# Editing a minibinder against a tyrosine recombinase domain

The surface this binder covers is rich in arginine, lysine and histidine, with hydrophobic side chains exposed among them. It spans helices and loops of a Tyr recombinase domain-containing protein from Pseudomonadota. The binder, a 63-residue minibinder, meets it with its first and third helices and an acidic tail.

Target sequence: MKQARILSSSEFKRVMAVIDAHRYAERNRAIFQLSFRAGMRACEISSLRIADVVDTEYIVKKEIVLEAHMTKGSERSRVIVSTALQKELQRYVDAVCESKAPNLPFVRSQKGGFFSSLTIVQLFAKFYAKAGISGASSHSGRRQFITTLAENQINMRVIQALARHRNMTTTARYIYVNDVKLQRAVEVVGF

Starting binder: PSHLSPRGQLGHVLAEEAAELARDVARALRIPPEEGAKYTLAELHAIAARTPSKDGDVSDDDQ

Here is the predicted structure of the unmutated complex.
Amino acid sequence: MKQARILSSSEFKRVMAVIDAHRYAERNRAIFQLSFRAGMRACEISSLRIADVVDTEYIVKKEIVLEAHMTKGSERSRVIVSTALQKELQRYVDAVCESKAPNLPFVRSQKGGFFSSLTIVQLFAKFYAKAGISGASSHSGRRQFITTLAENQINMRVIQALARHRNMTTTARYIYVNDVKLQRAVEVVGF
Amino acid sequence: PSHLSPRGQLGHVLAEEAAELARDVARALRIPPEEGAKYTLAELHAIAARTPSKDGDVSDDDQ
């Protein structure tokens, strides 16, 4: 079974260009940025309120707290917002969310309400098709988020925390292997 | 498991992600969990892609 593939930089730019040429460009750009830069799932994106993303002065926060009802687990979790993501989301907030009430959806459907998660899945499929990108789906951004962190040598326990997985036991043993590397490094301090 | 190489550990994580996503897509399609478990992720995405949209955002020109 083929898994969703990773997009090249040029492919990602092509998708963004297609989004920018269509209706609701700012909103759709924000949806893609949340997926690719924070690894958010479609159901999490569809449930966001403005107050989840911005503070009382409408400045994008450094983290987004997902309450238990927004996740399929029974626990709160945290989405960590990178500097690059913060800039992208702030652009959207400034253009679209100016005086809107904080309890309104962060990304609003054409009818003004919350998206269903299915519609978010379908929006990903729509824009990948319009960009001529085969083999990509709503999973591609999250897969790319996780893979990029691993390629940049981020500890696997940190990756699973950032991806918000519930099964942490396997990752804890990966941290032990990294401790062995640290022990070897200090041995080079010799005489 | 923990004795896997970094690439093997990544593969395990991504497999768990695909399984999680399959369950999420099945739920979004309102497919019961026991029935949804019979589909692959690719099959669920194909069903999602051909399911009529409930929002005009997906098919604006059809309205």

Each step edits the working design, meaning the best binder so far. Every structure, and every verdict on whether an edit helps, hurts or preserves binding, comes from computation rather than measurement.

## Step 1: L14Y and V58M

The binder's L14, in helix 1, rests against target R143 and I146, while V58 in the tail touches target Q122. The variant with L14Y and V58M is predicted to lose affinity, so both edits are dropped.

Y14 reaches target Q3 and hydrogen bonds to T147 but leaves I146. M58 adds target L123 and K126, while the neighbouring binder residue D57 loses backbone hydrogen bonds. Either loss could outweigh the new contacts.

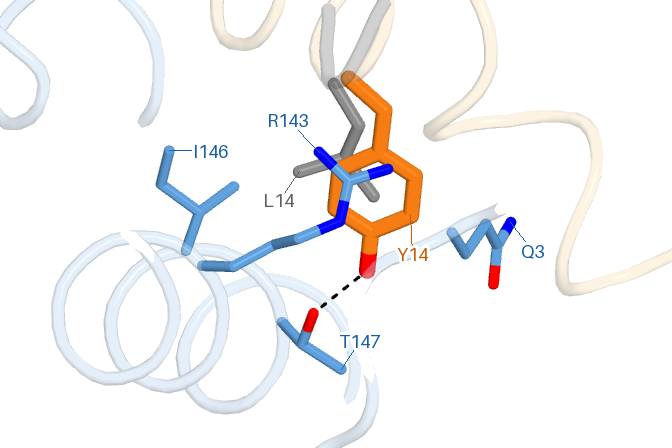
L14Y, with the old side chain in gray, the new one in orange, and target Q3, R143, I146 and T147 in blue. The close-ups each come from a single predicted structure, whose polar contacts are dashed; the discussion ignores those that don't recur across predictions.

## Step 2: A42V

A42, in binder helix 3, has no lasting contact with the target. With A42V, predicted binding is essentially unaffected, and alanine stays.

The valine only grazes target K2, probably burying too little surface to matter.

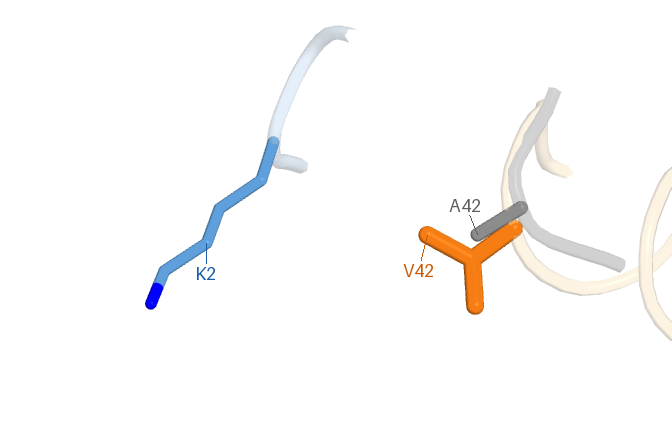
A42V beside target K2.

## Step 3: R23W and A48L

The binder's R23, in helix 1, makes no stable target contact, and A48 in helix 3 forms a backbone hydrogen bond with target Q122. Together, R23W and A48L sharply weaken predicted binding and are discarded.

The binder can no longer be placed reliably on the target, so contacts offer no explanation. Leucine may crowd a close approach, but the tryptophan could also be responsible.

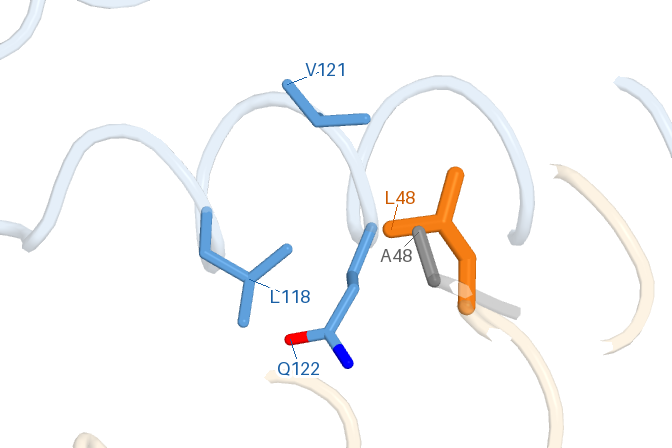
A48L with target L118, V121 and Q122.

## Step 4: V13F

V13, in binder helix 1, only brushes target I146, M156, Q160 and H165. Computed binding places V13F above the working design, and the edit is carried forward.

Phenylalanine settles against those same target residues and I159 as well. Its larger ring appears to fill a mostly hydrophobic patch that valine is too short to cover.

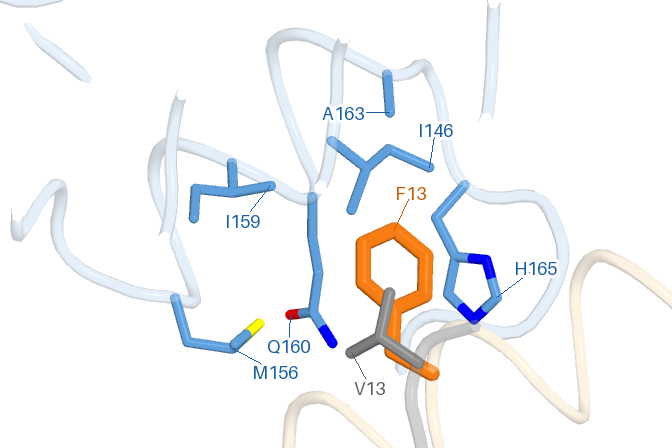
V13F among target I146, M156, I159, Q160, A163 and H165.

## Step 5: L14R and D55N

Binder L14 lies against target R143 and I146, and the tail's D55 sits against target T119. The variant with L14R and D55N suffers a large loss of predicted affinity, and neither edit is kept.

No trustworthy bound arrangement emerges. An arginine near target R143 could be repelled, and asparagine removes a negative charge facing a generally basic surface, but the two effects cannot be separated.

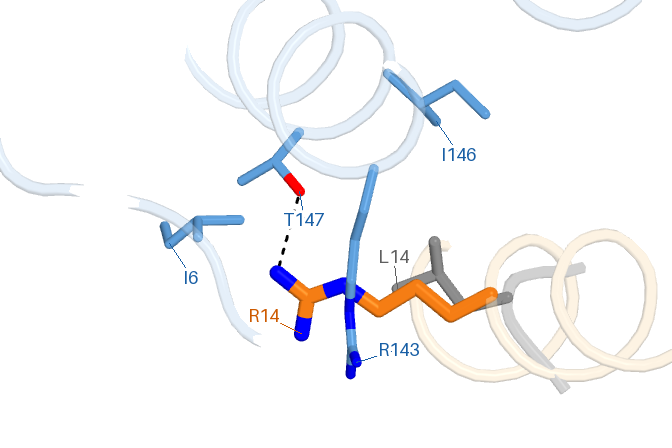
L14R with target I6, R143, I146 and T147.

## Step 6: L21Y and T51S

L21, in binder helix 1, touches target H139. T51, in the loop after helix 3, makes a backbone hydrogen bond to target Q122. With L21Y and T51S, predicted binding improves, and both join the working design.

Y21 stays against target H139 and adds a hydrogen bond to S138, while S51 preserves the backbone bond. The tail gains contacts and helix 3 loses some. A hydroxyl plausibly suits the polar surroundings of position 21, though this pair alone cannot assign the credit.

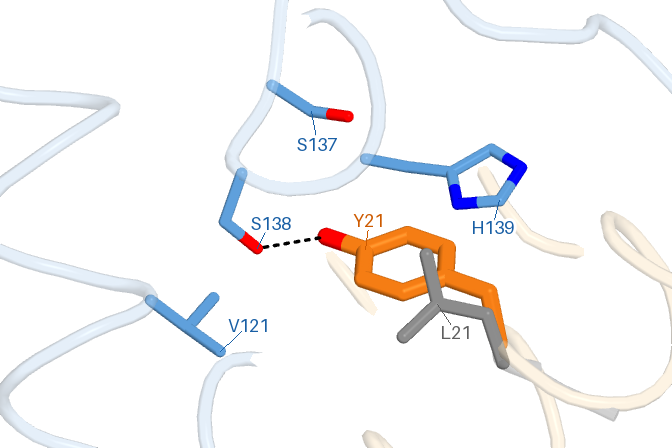
L21Y with target V121, S137, S138 and H139.

## Step 7: Y21S

The binder's Y21 touches target H139 and hydrogen bonds to S138. Y21S has no appreciable effect on predicted binding, so tyrosine remains.

Serine hydrogen bonds to target H139 instead, and binder L41 and H45 regain contacts. The aromatic ring seems dispensable when a smaller residue can supply a hydrogen bond.

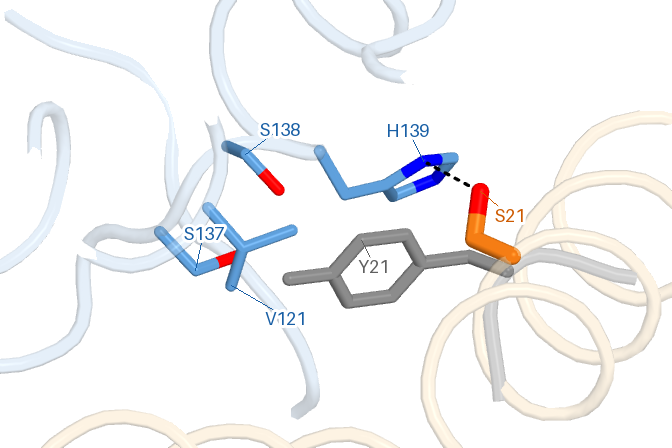
Y21S with target V121, S137, S138 and H139.

## Step 8: L29F

L29, late in binder helix 1, leans on target L118. The calculation puts L29F far below the working design, and leucine is retained.

Phenylalanine finds no stable partner on the target, and binder D55 loses its hold on target S109 and S116. The ring probably fits poorly where leucine sits, disturbing the tail too. Being hydrophobic is apparently not enough here.

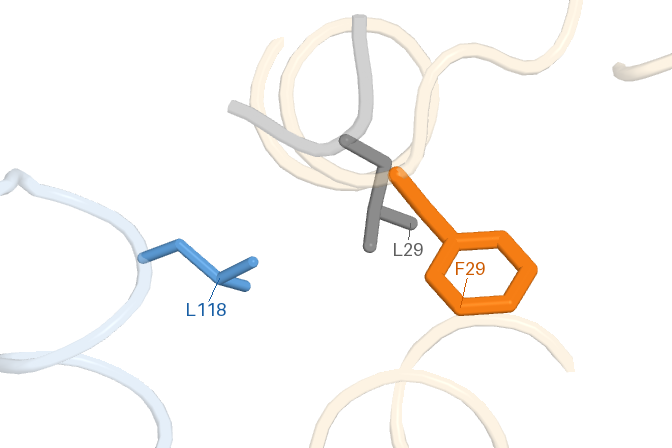
L29F beside target L118.

## Step 9: L10I and A48Q

L10, in binder helix 1, contacts target A150 and M156, and binder A48 has its backbone bond to target Q122. The variant with L10I and A48Q is predicted to lose much of its affinity and is set aside.

I10 keeps the same partners, and Q48 adds target V121, but binder D55 loses its hydrogen bonds to target S116. These contacts do not identify a culprit. Both enlargements of A48 accompany steep drops, which hints at limited room, although neither is tested alone.

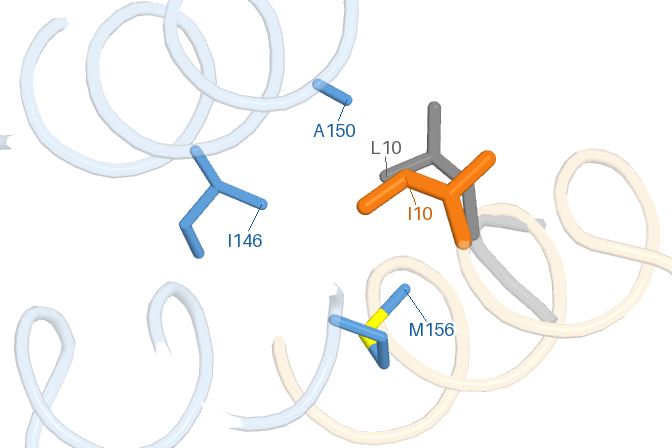
L10I with target I146, A150 and M156.

## Step 10: S51T and D57E

Binder S51 bonds through its backbone to target Q122. The tail's D57 forms a salt bridge with target R27 and nestles against S109, Q110 and F115. With S51T and D57E, modelled binding is about the same, and the working design stands.

Both the backbone bond and this salt bridge survive, which may explain the tolerance. Restoring threonine at no evident cost also points toward L21Y as the useful edit in step 6, unless D57E masks a loss.

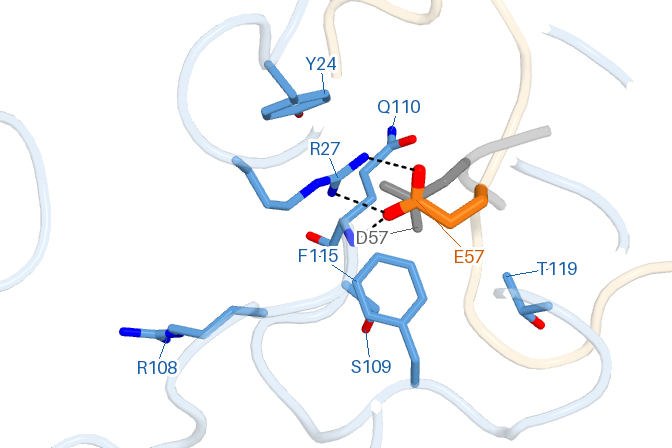
D57E with target residues including R27, S109, Q110, F115 and T119.

## Step 11: A15R and D57E

A15, in binder helix 1, lightly touches target Q3, while binder D57 pairs with target R27. A15R and D57E have little net effect on predicted binding and are not adopted.

Arginine still only skims target Q3. Glutamate again keeps the salt bridge and reaches target T119, suggesting that either acid serves at position 57.

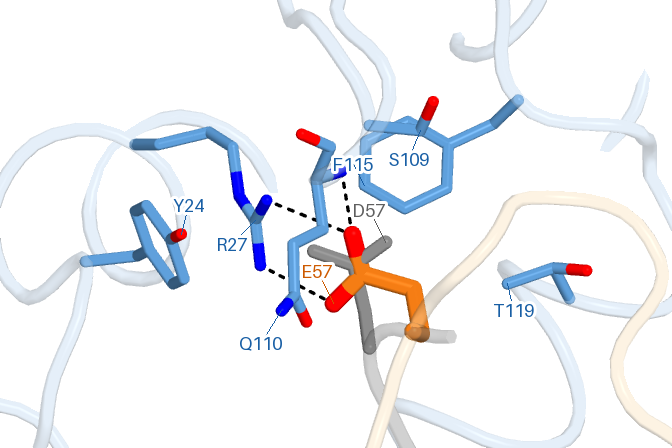
D57E with target Y24, R27, S109, Q110, F115 and T119.

## Step 12: E17T and D55T

E17, in binder helix 1, forms a salt bridge with target R142, touches I146 and hydrogen bonds to H165. Binder D55 hydrogen bonds to target S116 and T119. The prediction ranks E17T with D55T far below the working design, so both acids stay.

The modelled complex is too uncertain for its contacts to be read. Removing negative charge against a basic surface is a plausible cause, but either edit might dominate.

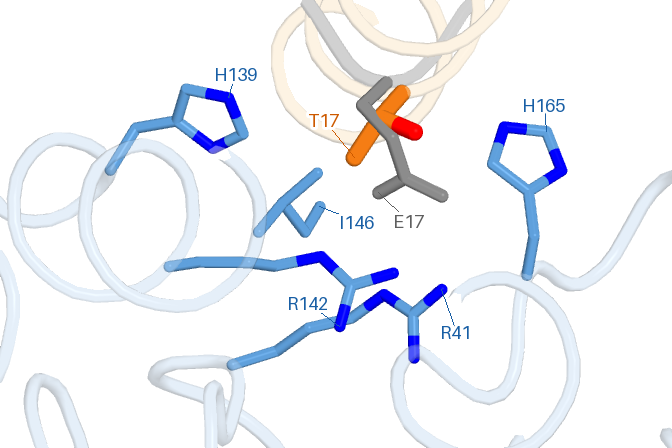
E17T with target R41, H139, R142, I146 and H165.

## Step 13: G11D

G11, in binder helix 1, has no persistent target partner. The G11D variant is expected to keep its affinity, and glycine stays in place.

Aspartate finds no partner either. Added negative charge seems to bring little when it sits away from the target.

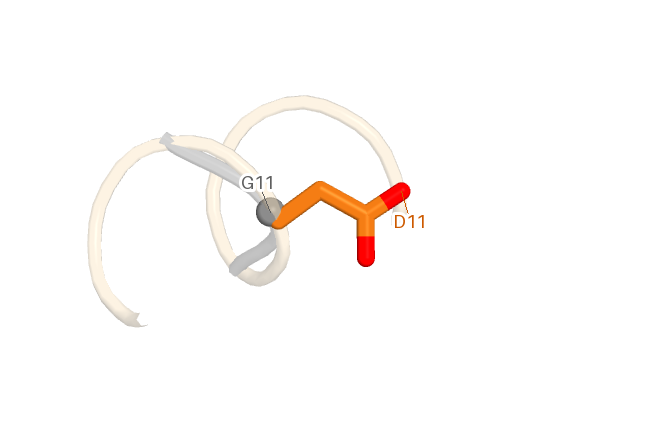
G11D, with no target residue near enough to be shown.

## Step 14: E17D and Y21S

Binder E17 engages target R142, I146 and H165, and binder Y21 meets target S138 and H139. With E17D and Y21S, computed binding holds about steady, and neither is carried forward.

D17 gives up target I146 and H165 but keeps the salt bridge to R142, while S21 hydrogen bonds to target H139. Each shorter residue appears to preserve the interaction that matters most.

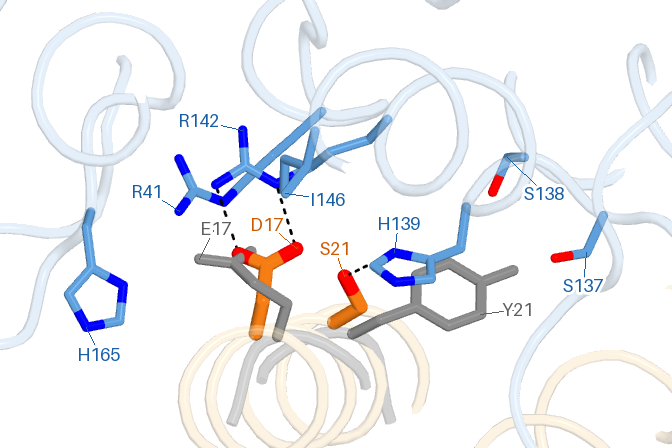
E17D and Y21S with target residues including S138, H139, R142, I146 and H165.

## Step 15: E17D

Here the binder's E17, partner of target R142, I146 and H165, is shortened on its own. E17D leaves predicted binding roughly unchanged, and glutamate remains.

Aspartate holds the salt bridge to target R142, touches H165 and hydrogen bonds to H139. Charge therefore seems more important than length at this position.

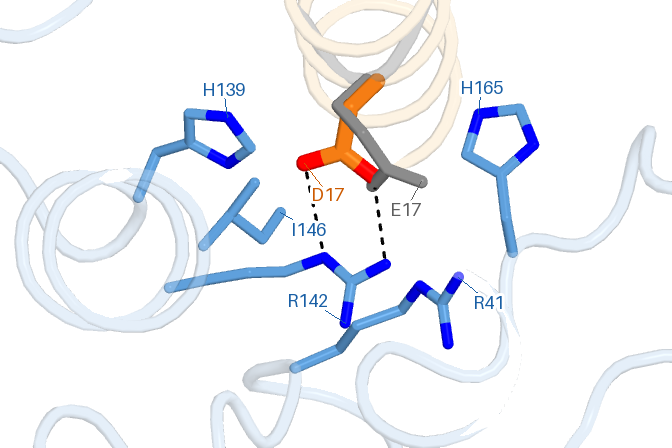
E17D with target R41, H139, R142, I146 and H165.

## Step 16: Y21T and K54N

Binder Y21 contacts target S138 and H139, and the tail's K54 makes a backbone hydrogen bond to target K111. Computed binding puts Y21T with K54N level with the working design, which stays as it is.

Threonine, like serine, hydrogen bonds to target H139, consistent with a hydroxyl being sufficient. N54 keeps the backbone bond, which presumably depends little on the side chain.

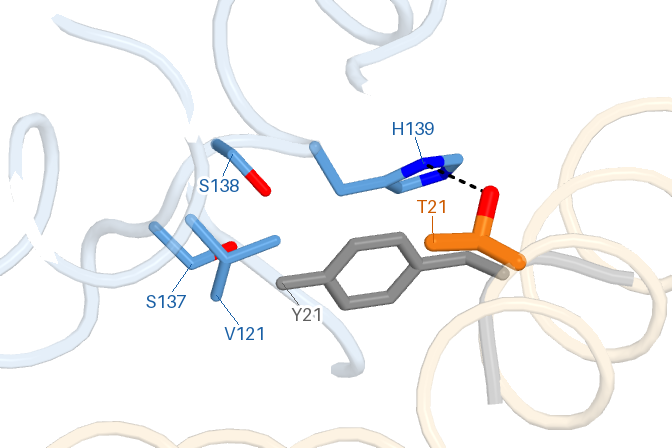
Y21T with target V121, S137, S138 and H139.

## The final design: V13F, L21Y and T51S

The best design overall is the one from step 6, carrying V13F, L21Y and T51S. It is predicted to bind far better than the start, and its interface is modelled with confidence.

Final binder: PSHLSPRGQLGHFLAEEAAEYARDVARALRIPPEEGAKYTLAELHAIAARSPSKDGDVSDDDQ

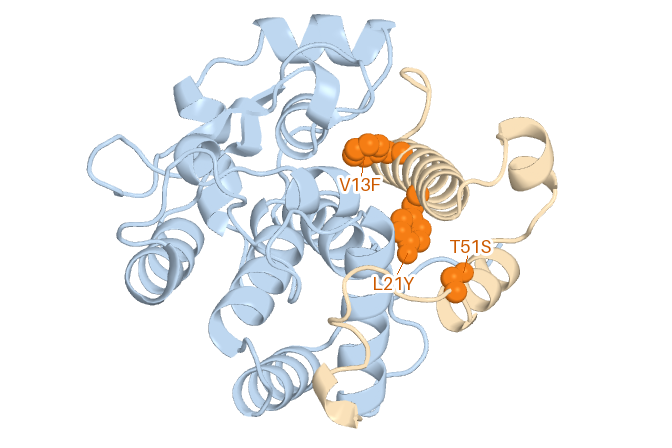
The whole final complex, with the target in pale blue, the binder in pale orange and the side chains changed by V13F, L21Y and T51S as orange spheres.

## What this target wants from a binder

The predictions favor a first helix that begins with a hydrophobic face. Binder L10, F13 and L14 cover the target patch around I146, A150 and M156, and phenylalanine at 13 is the only gain traced to a single edit. At the far end, binder position 29 favors leucine over phenylalanine against target L118.

Between those ends, polar side chains are favored. Binder position 17 accepts either acid opposite target R142. Position 21 accepts tyrosine, serine or threonine, each able to hydrogen bond to target S138 or H139.

In the tail, the predictions support an acid at binder position 57 facing target R27, and probably aspartate at 55 beside target S116 and T119. Binder positions 11, 15 and 42 have little or no contact and tolerate the edits tried, as do 51 and 54, which bond through the backbone.

The clearest thing to avoid is phenylalanine at binder position 29. Replacing L14 with tyrosine or arginine, enlarging A48, and removing the charge at 17 or 55 also accompany weaker predicted binding, though those warnings rest on paired edits.